The starting design is a 92-residue minibinder whose three helices lie against a largely helical surface of its target, a phage gp6-like head-tail connector protein from Gammaproteobacteria.

Target sequence: MVTLEQVKFQCRIEHEDEDALLAGYMAAARDHIQQHIDRTIYELAVPEDDEYGVIDNASIDQATLLIVGHWYAHREAVSESSMIEVPMGAKALLQPYRRMGT

Starting design: FPLYMDMFQEAQEEHAALFQEKPASGEGDSDEIMLEYYKENKKLFEKMLEAAKKNGADPELIEALEELIEDLEDNIEYLEEYIAKKKAAANQ

Co-folded model of the target and the binder:
Amino acid sequence: MVTLEQVKFQCRIEHEDEDALLAGYMAAARDHIQQHIDRTIYELAVPEDDEYGVIDNASIDQATLLIVGHWYAHREAVSESSMIEVPMGAKALLQPYRRMGT
Amino acid sequence: FPLYMDMFQEAQEEHAALFQEKPASGEGDSDEIMLEYYKENKKLFEKMLEAAKKNGADPELIEALEELIEDLEDNIEYLEEYIAKKKAAANQ
């Protein structure tokens, strides 16, 4: 699971002034990843009634960091539409985990 | 599914097992825990890169893995230097 400390280190941020913004990006990135792969991400175990659940893993974490870093780098121009876009590198990392048929 | 996706799954499972058995916060400084995480991620993505190359994965996936490994190497180097400076200051 990605932490705020990891995000700030990835972006080389040494202050706390934007912690709420980054937390918002982290939540939005998780939602966008789940929509992209058409699966729900679970931290510990996939429930029996969710056939397509996926347990969090390093590729999903790195995709999250790429997405948040992308939005942060472009934050002056970021809108809701811009936050729908995910970087190509993140899409590539997520491709193996996409639900078949989507 | 491409054959490399099965190899990815195996590598991810081995990686996840390393962190399920370790207490994340109880063994040391958060910086040292993050360094171990980056180092293990680098090993994982190196395994995934080799599998992707051997099995003819899309060039975009190969490039993403190569760039990710470079970013992890930069982060590891930066974090190792940062930790070394903190240890020197604490031991004075």

Every structure and binding outcome described here is computed rather than measured.

The binder's Met34 and Tyr38 in helix 2, with Asn75, Tyr78 and Leu79 in helix 3, gather around the ring of target Phe9. Binder Leu68 rests against target Gln62 and Leu93, while Gln12 in helix 1 forms hydrogen bonds to target Ser59, Tyr97 and the backbone of Ala58. Each design below is made from the running best, and its edits carry forward only if predicted binding improves.

The first design changes Pro23 to Met in helix 1, and it is predicted to be the stronger binder. The proline has no stable contact with the target, and methionine only grazes target Glu5. However, the binder shifts, and its Phe1, Gln12 and Glu63 gain contacts with target Pro96, Ala58 and Met88, respectively. Proline constrains the backbone, so its removal may matter more than the new side chain. This design becomes the running best.

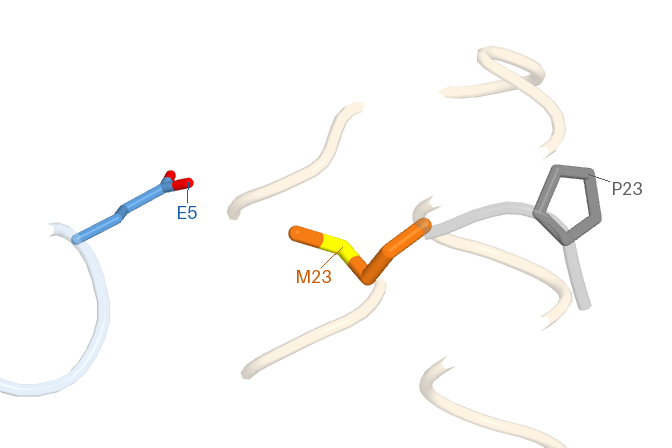
Pro23 to Met near target Glu5, with the old binder laid onto the new pose; the old side chain is gray, the new one orange and target residues blue. Each close-up shows one of several predicted models, with close polar atoms joined by dashes; the text goes by what most predictions agree on, which may be fewer bonds.

Changing Tyr78 to Asp in helix 3 should put the design far behind the running best. The tyrosine lies against target Phe9 and Arg12 and forms a hydrogen bond with Glu14; with aspartate, the binder cannot be placed reliably. Losing the ring and bringing a negative charge near Glu14 are both plausible causes.

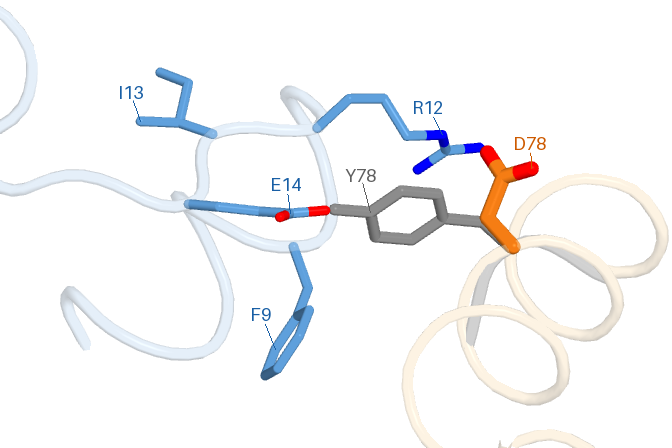
Tyr78 to Asp, laid onto the earlier pose, with target Phe9, Arg12, Ile13 and Glu14.

When Asp31 to Leu is introduced into helix 2, predicted binding is weakened. The edit removes a like charge near target Glu5 and adds contact with target Phe9, both seemingly favorable. Elsewhere, binder Met5 and Gln12 gain contacts, but Glu63 loses target Met88, and Leu68 loses target Leu66 and Gly89. The local gain may come at the expense of how helix 3 sits.

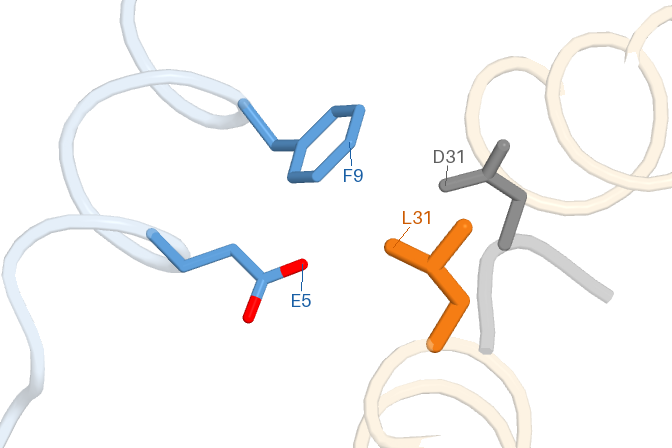
Asp31 to Leu beside target Glu5 and Phe9.

With Glu67 to Ile and Tyr78 to Gln together in helix 3, the binder is expected to bind far less readily. Glu67 normally forms hydrogen bonds to the backbone of target Met88 and Gly89, which an isoleucine side chain cannot do, and glutamine lacks the ring that Tyr78 offers target Phe9 and Arg12. No dependable arrangement emerges, and the effects of the two edits cannot be separated.

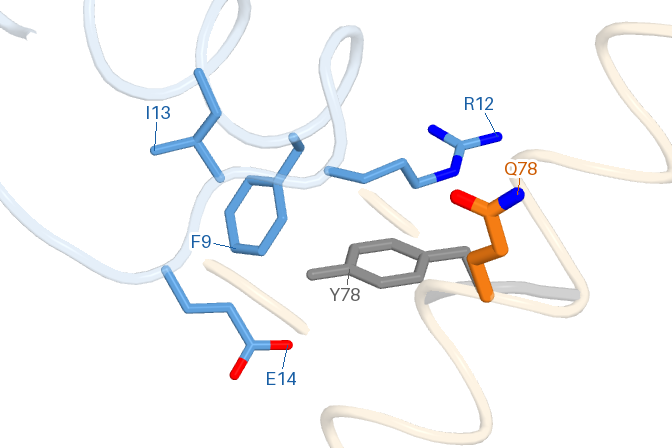
Tyr78 to Gln, laid onto the earlier pose, with target Phe9, Arg12, Ile13 and Glu14.

On changing Tyr82 to Asn in helix 3, modelled binding deteriorates versus the running best. Tyrosine contacts target Phe9 and Glu14, whereas the shorter asparagine scarcely reaches Phe9. Binder Asp31 picks up a contact with that ring, apparently too little to replace the aromatic surface.

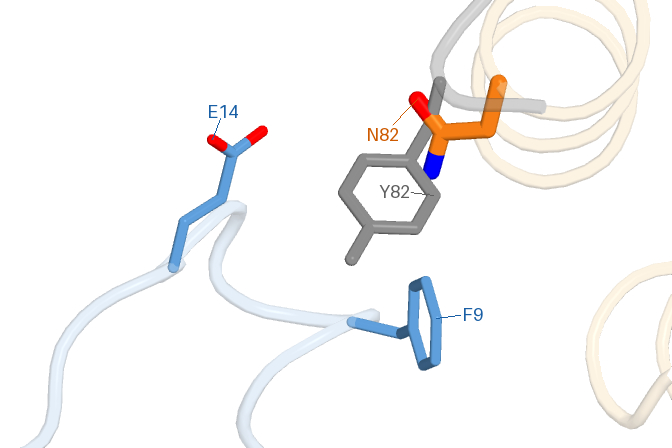
Tyr82 to Asn beside target Phe9 and Glu14.

In the design combining Gln12 to Leu in helix 1 with Leu68 to Phe in helix 3, the computed hold on the target is far weaker. In the running best, Gln12 touches target Ala58 and forms a hydrogen bond with Ser59, while Leu68 fits among target Leu66, Gly89 and Leu93. The edited binder has no trustworthy placement. A lost hydrogen bond, crowding by the rigid ring, or both could be responsible.

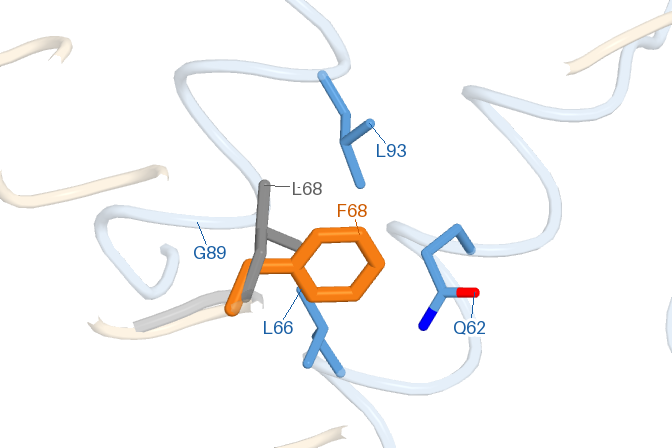
Leu68 to Phe, laid onto the earlier pose, with target Gln62, Leu66, Gly89 and Leu93.

The next design carries Leu68 to Met and Lys85 to Met, both in helix 3, and is predicted to be neither stronger nor weaker. Met68 keeps target Leu66 and Leu93 and trades Gly89 for Gln62, while position 85 makes no lasting contact with either side chain. Other contacts come and go. A flexible hydrophobic residue seems acceptable at 68, but neither edit is kept.

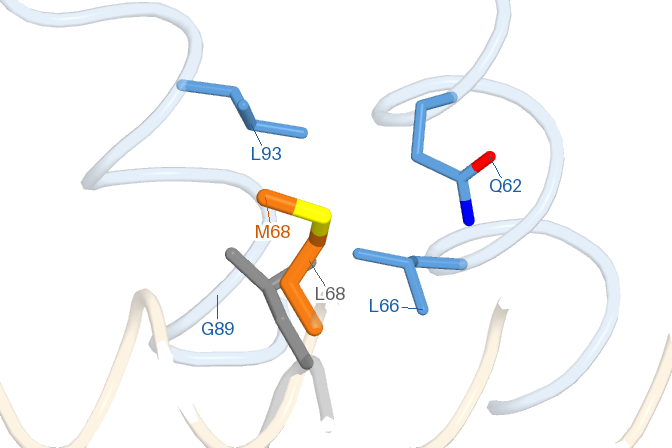
Leu68 to Met among target Gln62, Leu66, Gly89 and Leu93.

If Asp71 to Phe is tested in helix 3, it should come out far behind the running best. Aspartate forms a hydrogen bond with target Gln10 and sits against Leu66; with phenylalanine, the binder's position becomes uncertain. The ring cannot make that bond and is probably too bulky for the site.

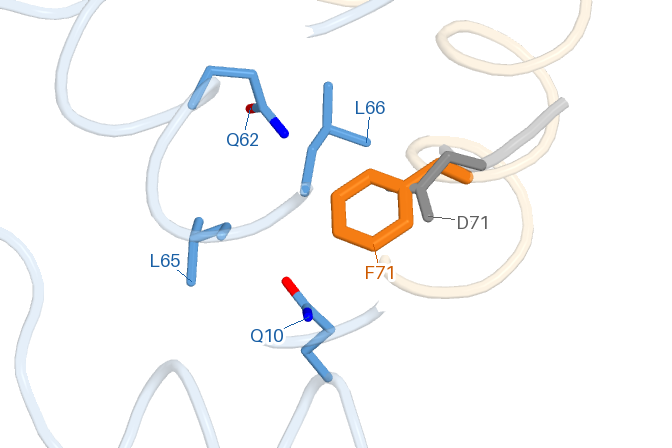
Asp71 to Phe with target Gln10, Gln62, Leu65 and Leu66.

When Glu63 to Gln is introduced into helix 3, predicted binding is essentially unchanged. Both side chains lean on target Met88, suggesting that this contact does not need a charge. Glu63 stays.

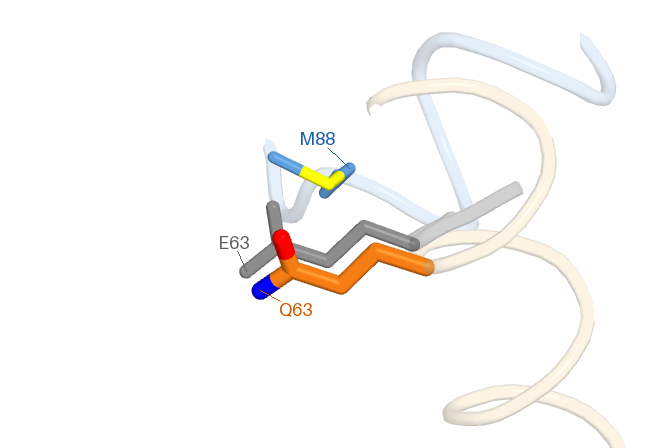
Glu63 to Gln beside target Met88.

With Phe45 to Tyr in helix 2 and Asn75 to Ser in helix 3, the binder is expected to bind less readily. Either ring at 45 meets target Leu93, but serine only brushes target Gln10 and Arg12, to which asparagine forms hydrogen bonds. The contacts point toward position 75, although neither edit is tested alone.

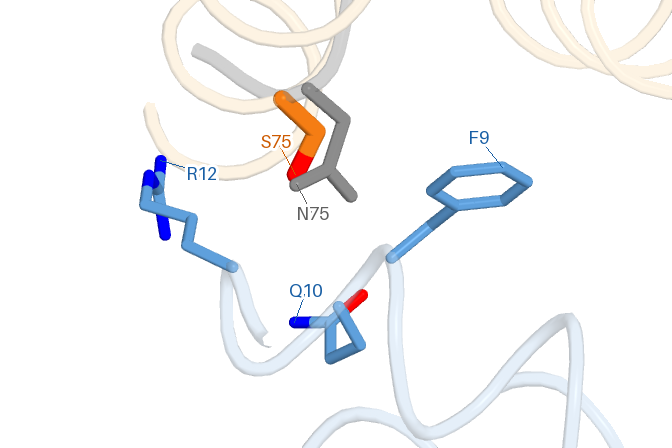
Asn75 to Ser with target Phe9, Gln10 and Arg12.

On changing Glu67 to Val in helix 3, computed binding falls below that of the running best. The hydrogen bonds to the backbone of target Met88 and Gly89 disappear, and valine finds no regular partner. This site appears to call for a polar side chain with some reach.

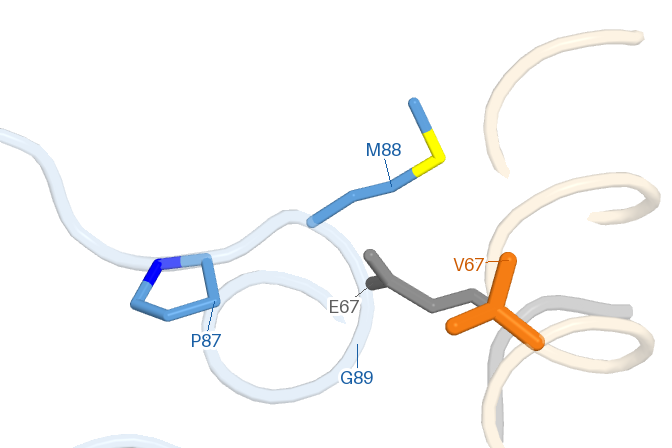
Glu67 to Val near target Pro87, Met88 and Gly89.

In the design with Leu79 to Trp in helix 3, the predicted hold on the target is stronger. Leucine touches only target Phe9. Tryptophan spreads across Phe9, Arg12 and Glu14 and forms a hydrogen bond to the Phe9 backbone, so its broad ring and NH donor seem well suited to this junction of helix and loop. Binder Tyr38 also engages target Phe9 and Gln10, and Asp31 is no longer close to target Glu5, though binder Asp74 and Asn75 lose hydrogen bonds. Trp79 joins Met23 in the running best.

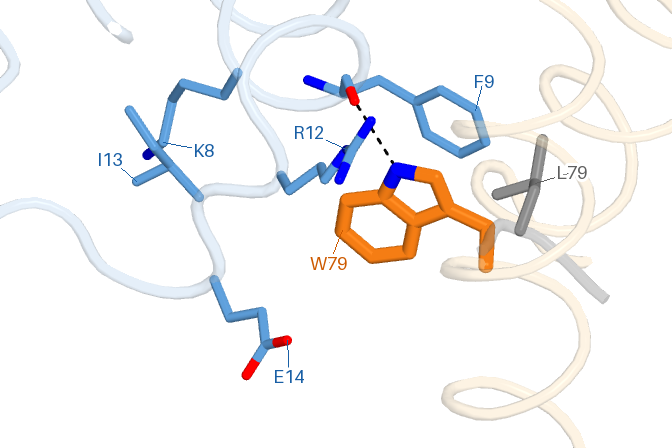
Leu79 to Trp with target Lys8, Phe9, Arg12, Ile13 and Glu14.

A design with Glu63 to Val and Trp79 to Val, both in helix 3, is predicted to be much the weaker binder. Val63 lets go of target Met88, and Val79 retains only its nonpolar contact with target Phe9. Binder Tyr78 and Tyr82 regain Phe9, but Tyr38 loses it along with target Gln10. Removing the large ring probably contributes, though the share due to Val63 is unknown.

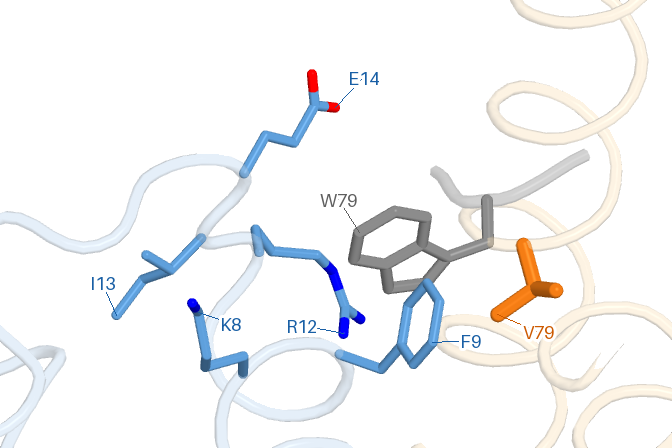
Trp79 to Val with target Lys8, Phe9, Arg12, Ile13 and Glu14.

Changing Leu68 to Ala in helix 3 should leave the design far behind the running best. Alanine no longer reaches target Leu66 and Leu93, and binder Glu13 loses target Asn57 and Ala58. New contacts form elsewhere, but they seem unable to offset an uncovered hydrophobic patch.

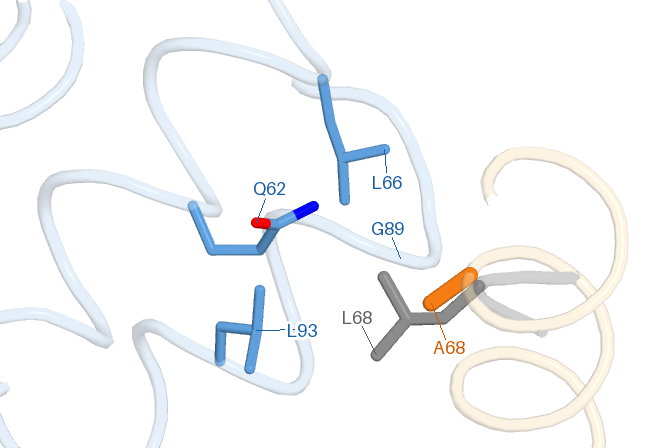
Leu68 to Ala among target Gln62, Leu66, Gly89 and Leu93.

When Met34 to Tyr is introduced into helix 2, modelled binding is greatly weakened. Methionine lies along target Glu5, Gln6 and Phe9, whereas tyrosine makes only glancing contact with target Asp61. Binder Ser30 also loses its hydrogen bond to Glu5. A rigid ring may not fit where the flexible chain does.

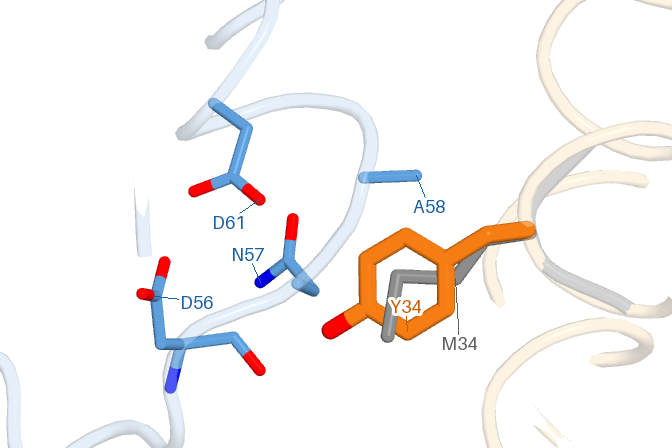
Met34 to Tyr, with the old binder laid onto the new pose, near target Asp56, Asn57, Ala58 and Asp61.

With Phe19 to His in helix 1, the binder is expected to bind far less readily. Phenylalanine rests on target Gln6, but the edited binder sits differently, with histidine against target Asn57 and Ala58. The larger, nonpolar ring may help maintain the binder's orientation.

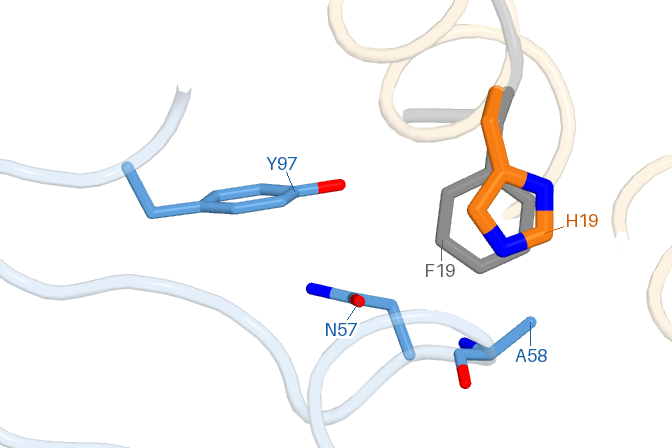
Phe19 to His, with the old binder laid onto the new pose, near target Asn57, Ala58 and Tyr97.

On changing Glu63 to Asp in helix 3, predicted binding holds steady. The shorter acid still reaches target Met88, so the position seems to tolerate a small change in length as well as in charge. The edit is not kept.

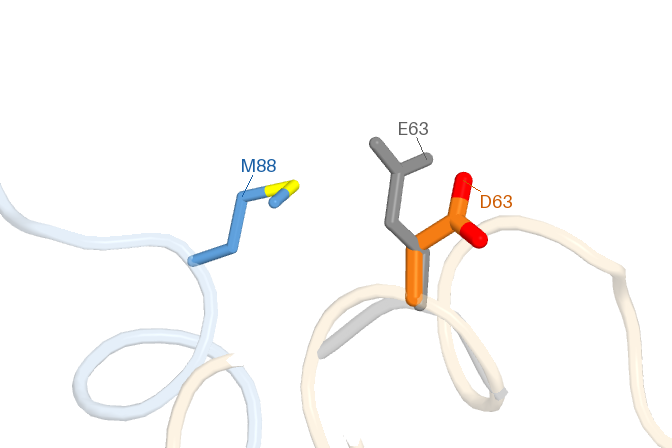
Glu63 to Asp beside target Met88.

In the design pairing Phe1 to Ser in the N-terminal loop with Asp31 to Thr in helix 2, the computed hold on the target is stronger. Serine gives up contact with target Pro96, while threonine settles against target Phe9, which aspartate only skims. A small, uncharged neighbor may suit that ring. Contact alone is not enough, however, since leucine also reaches it in an earlier design and fares worse. Neither edit can be credited separately, and both enter the running best.

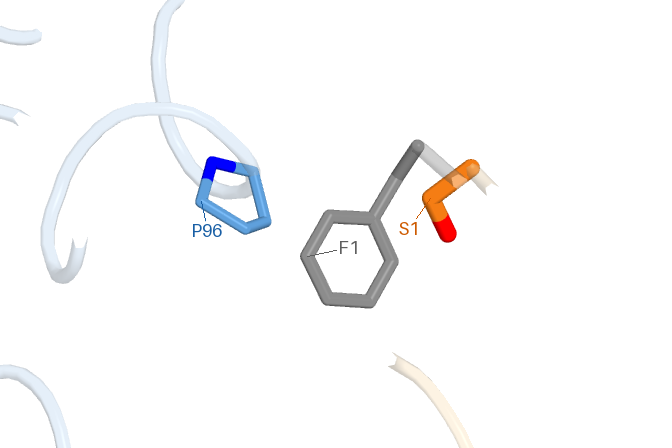
Phe1 to Ser near target Pro96.

Tyr78 to Asp, now built into helix 3 of this running best, is predicted to give a far weaker binder. Aspartate keeps contact with target Arg12 and adds a salt bridge to it, but loses tyrosine's hydrogen bond to target Glu14. The new charge pair apparently cannot make up for the missing ring and hydroxyl, and repulsion from Glu14 may add to the cost.

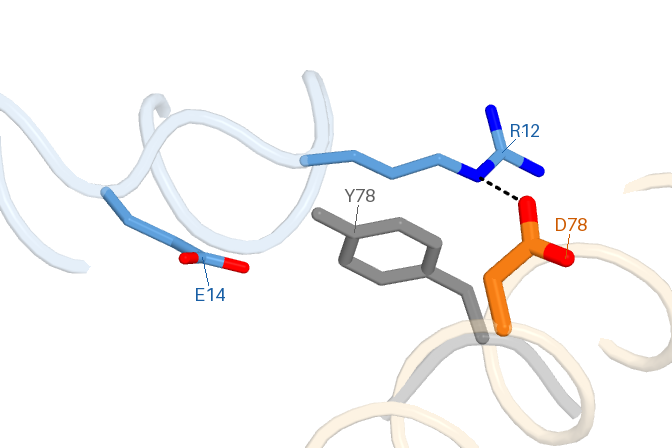
Tyr78 to Asp beside target Arg12 and Glu14.

The best design overall carries Phe1 to Ser, Pro23 to Met, Asp31 to Thr and Leu79 to Trp, and its predicted binding is far better than that of the start.

Final design: SPLYMDMFQEAQEEHAALFQEKMASGEGDSTEIMLEYYKENKKLFEKMLEAAKKNGADPELIEALEELIEDLEDNIEYWEEYIAKKKAAANQ

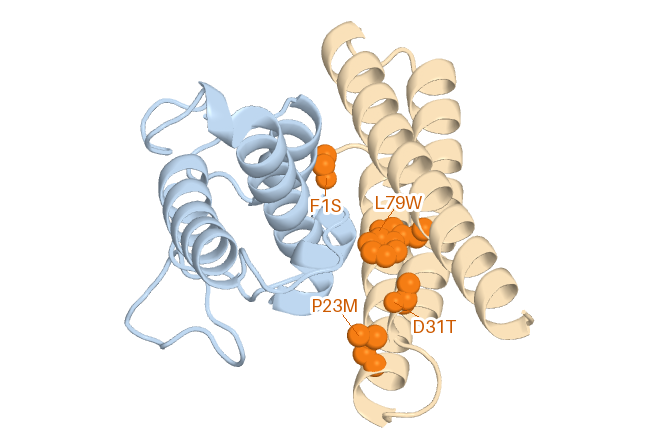
The final complex, with the target pale blue, the binder pale orange and side chains that differ from the start as orange spheres.

The predictions favor a binder that surrounds target Phe9 and covers the neighboring loop at Arg12 and Glu14, using aromatic Tyr78, Trp79 and Tyr82 alongside Tyr38 and flexible Met34. Against target Leu66 and Leu93, they favor leucine at binder position 68, with methionine apparently tolerated. Polar side chains complete the interface: Asp71 for target Gln10, Glu67 for the backbone near target Met88, and probably Gln12 and Asn75, which are changed only in paired edits. They also favor Phe19, methionine over proline at 23, and Ser1 with Thr31 as a pair, while position 63 accepts Glu, Gln or Asp. They disfavor shrinking the aromatic residues of helix 3 or Leu68, placing rings at 34 or 71, putting leucine at 31, and exchanging hydrogen-bonding side chains for purely nonpolar ones.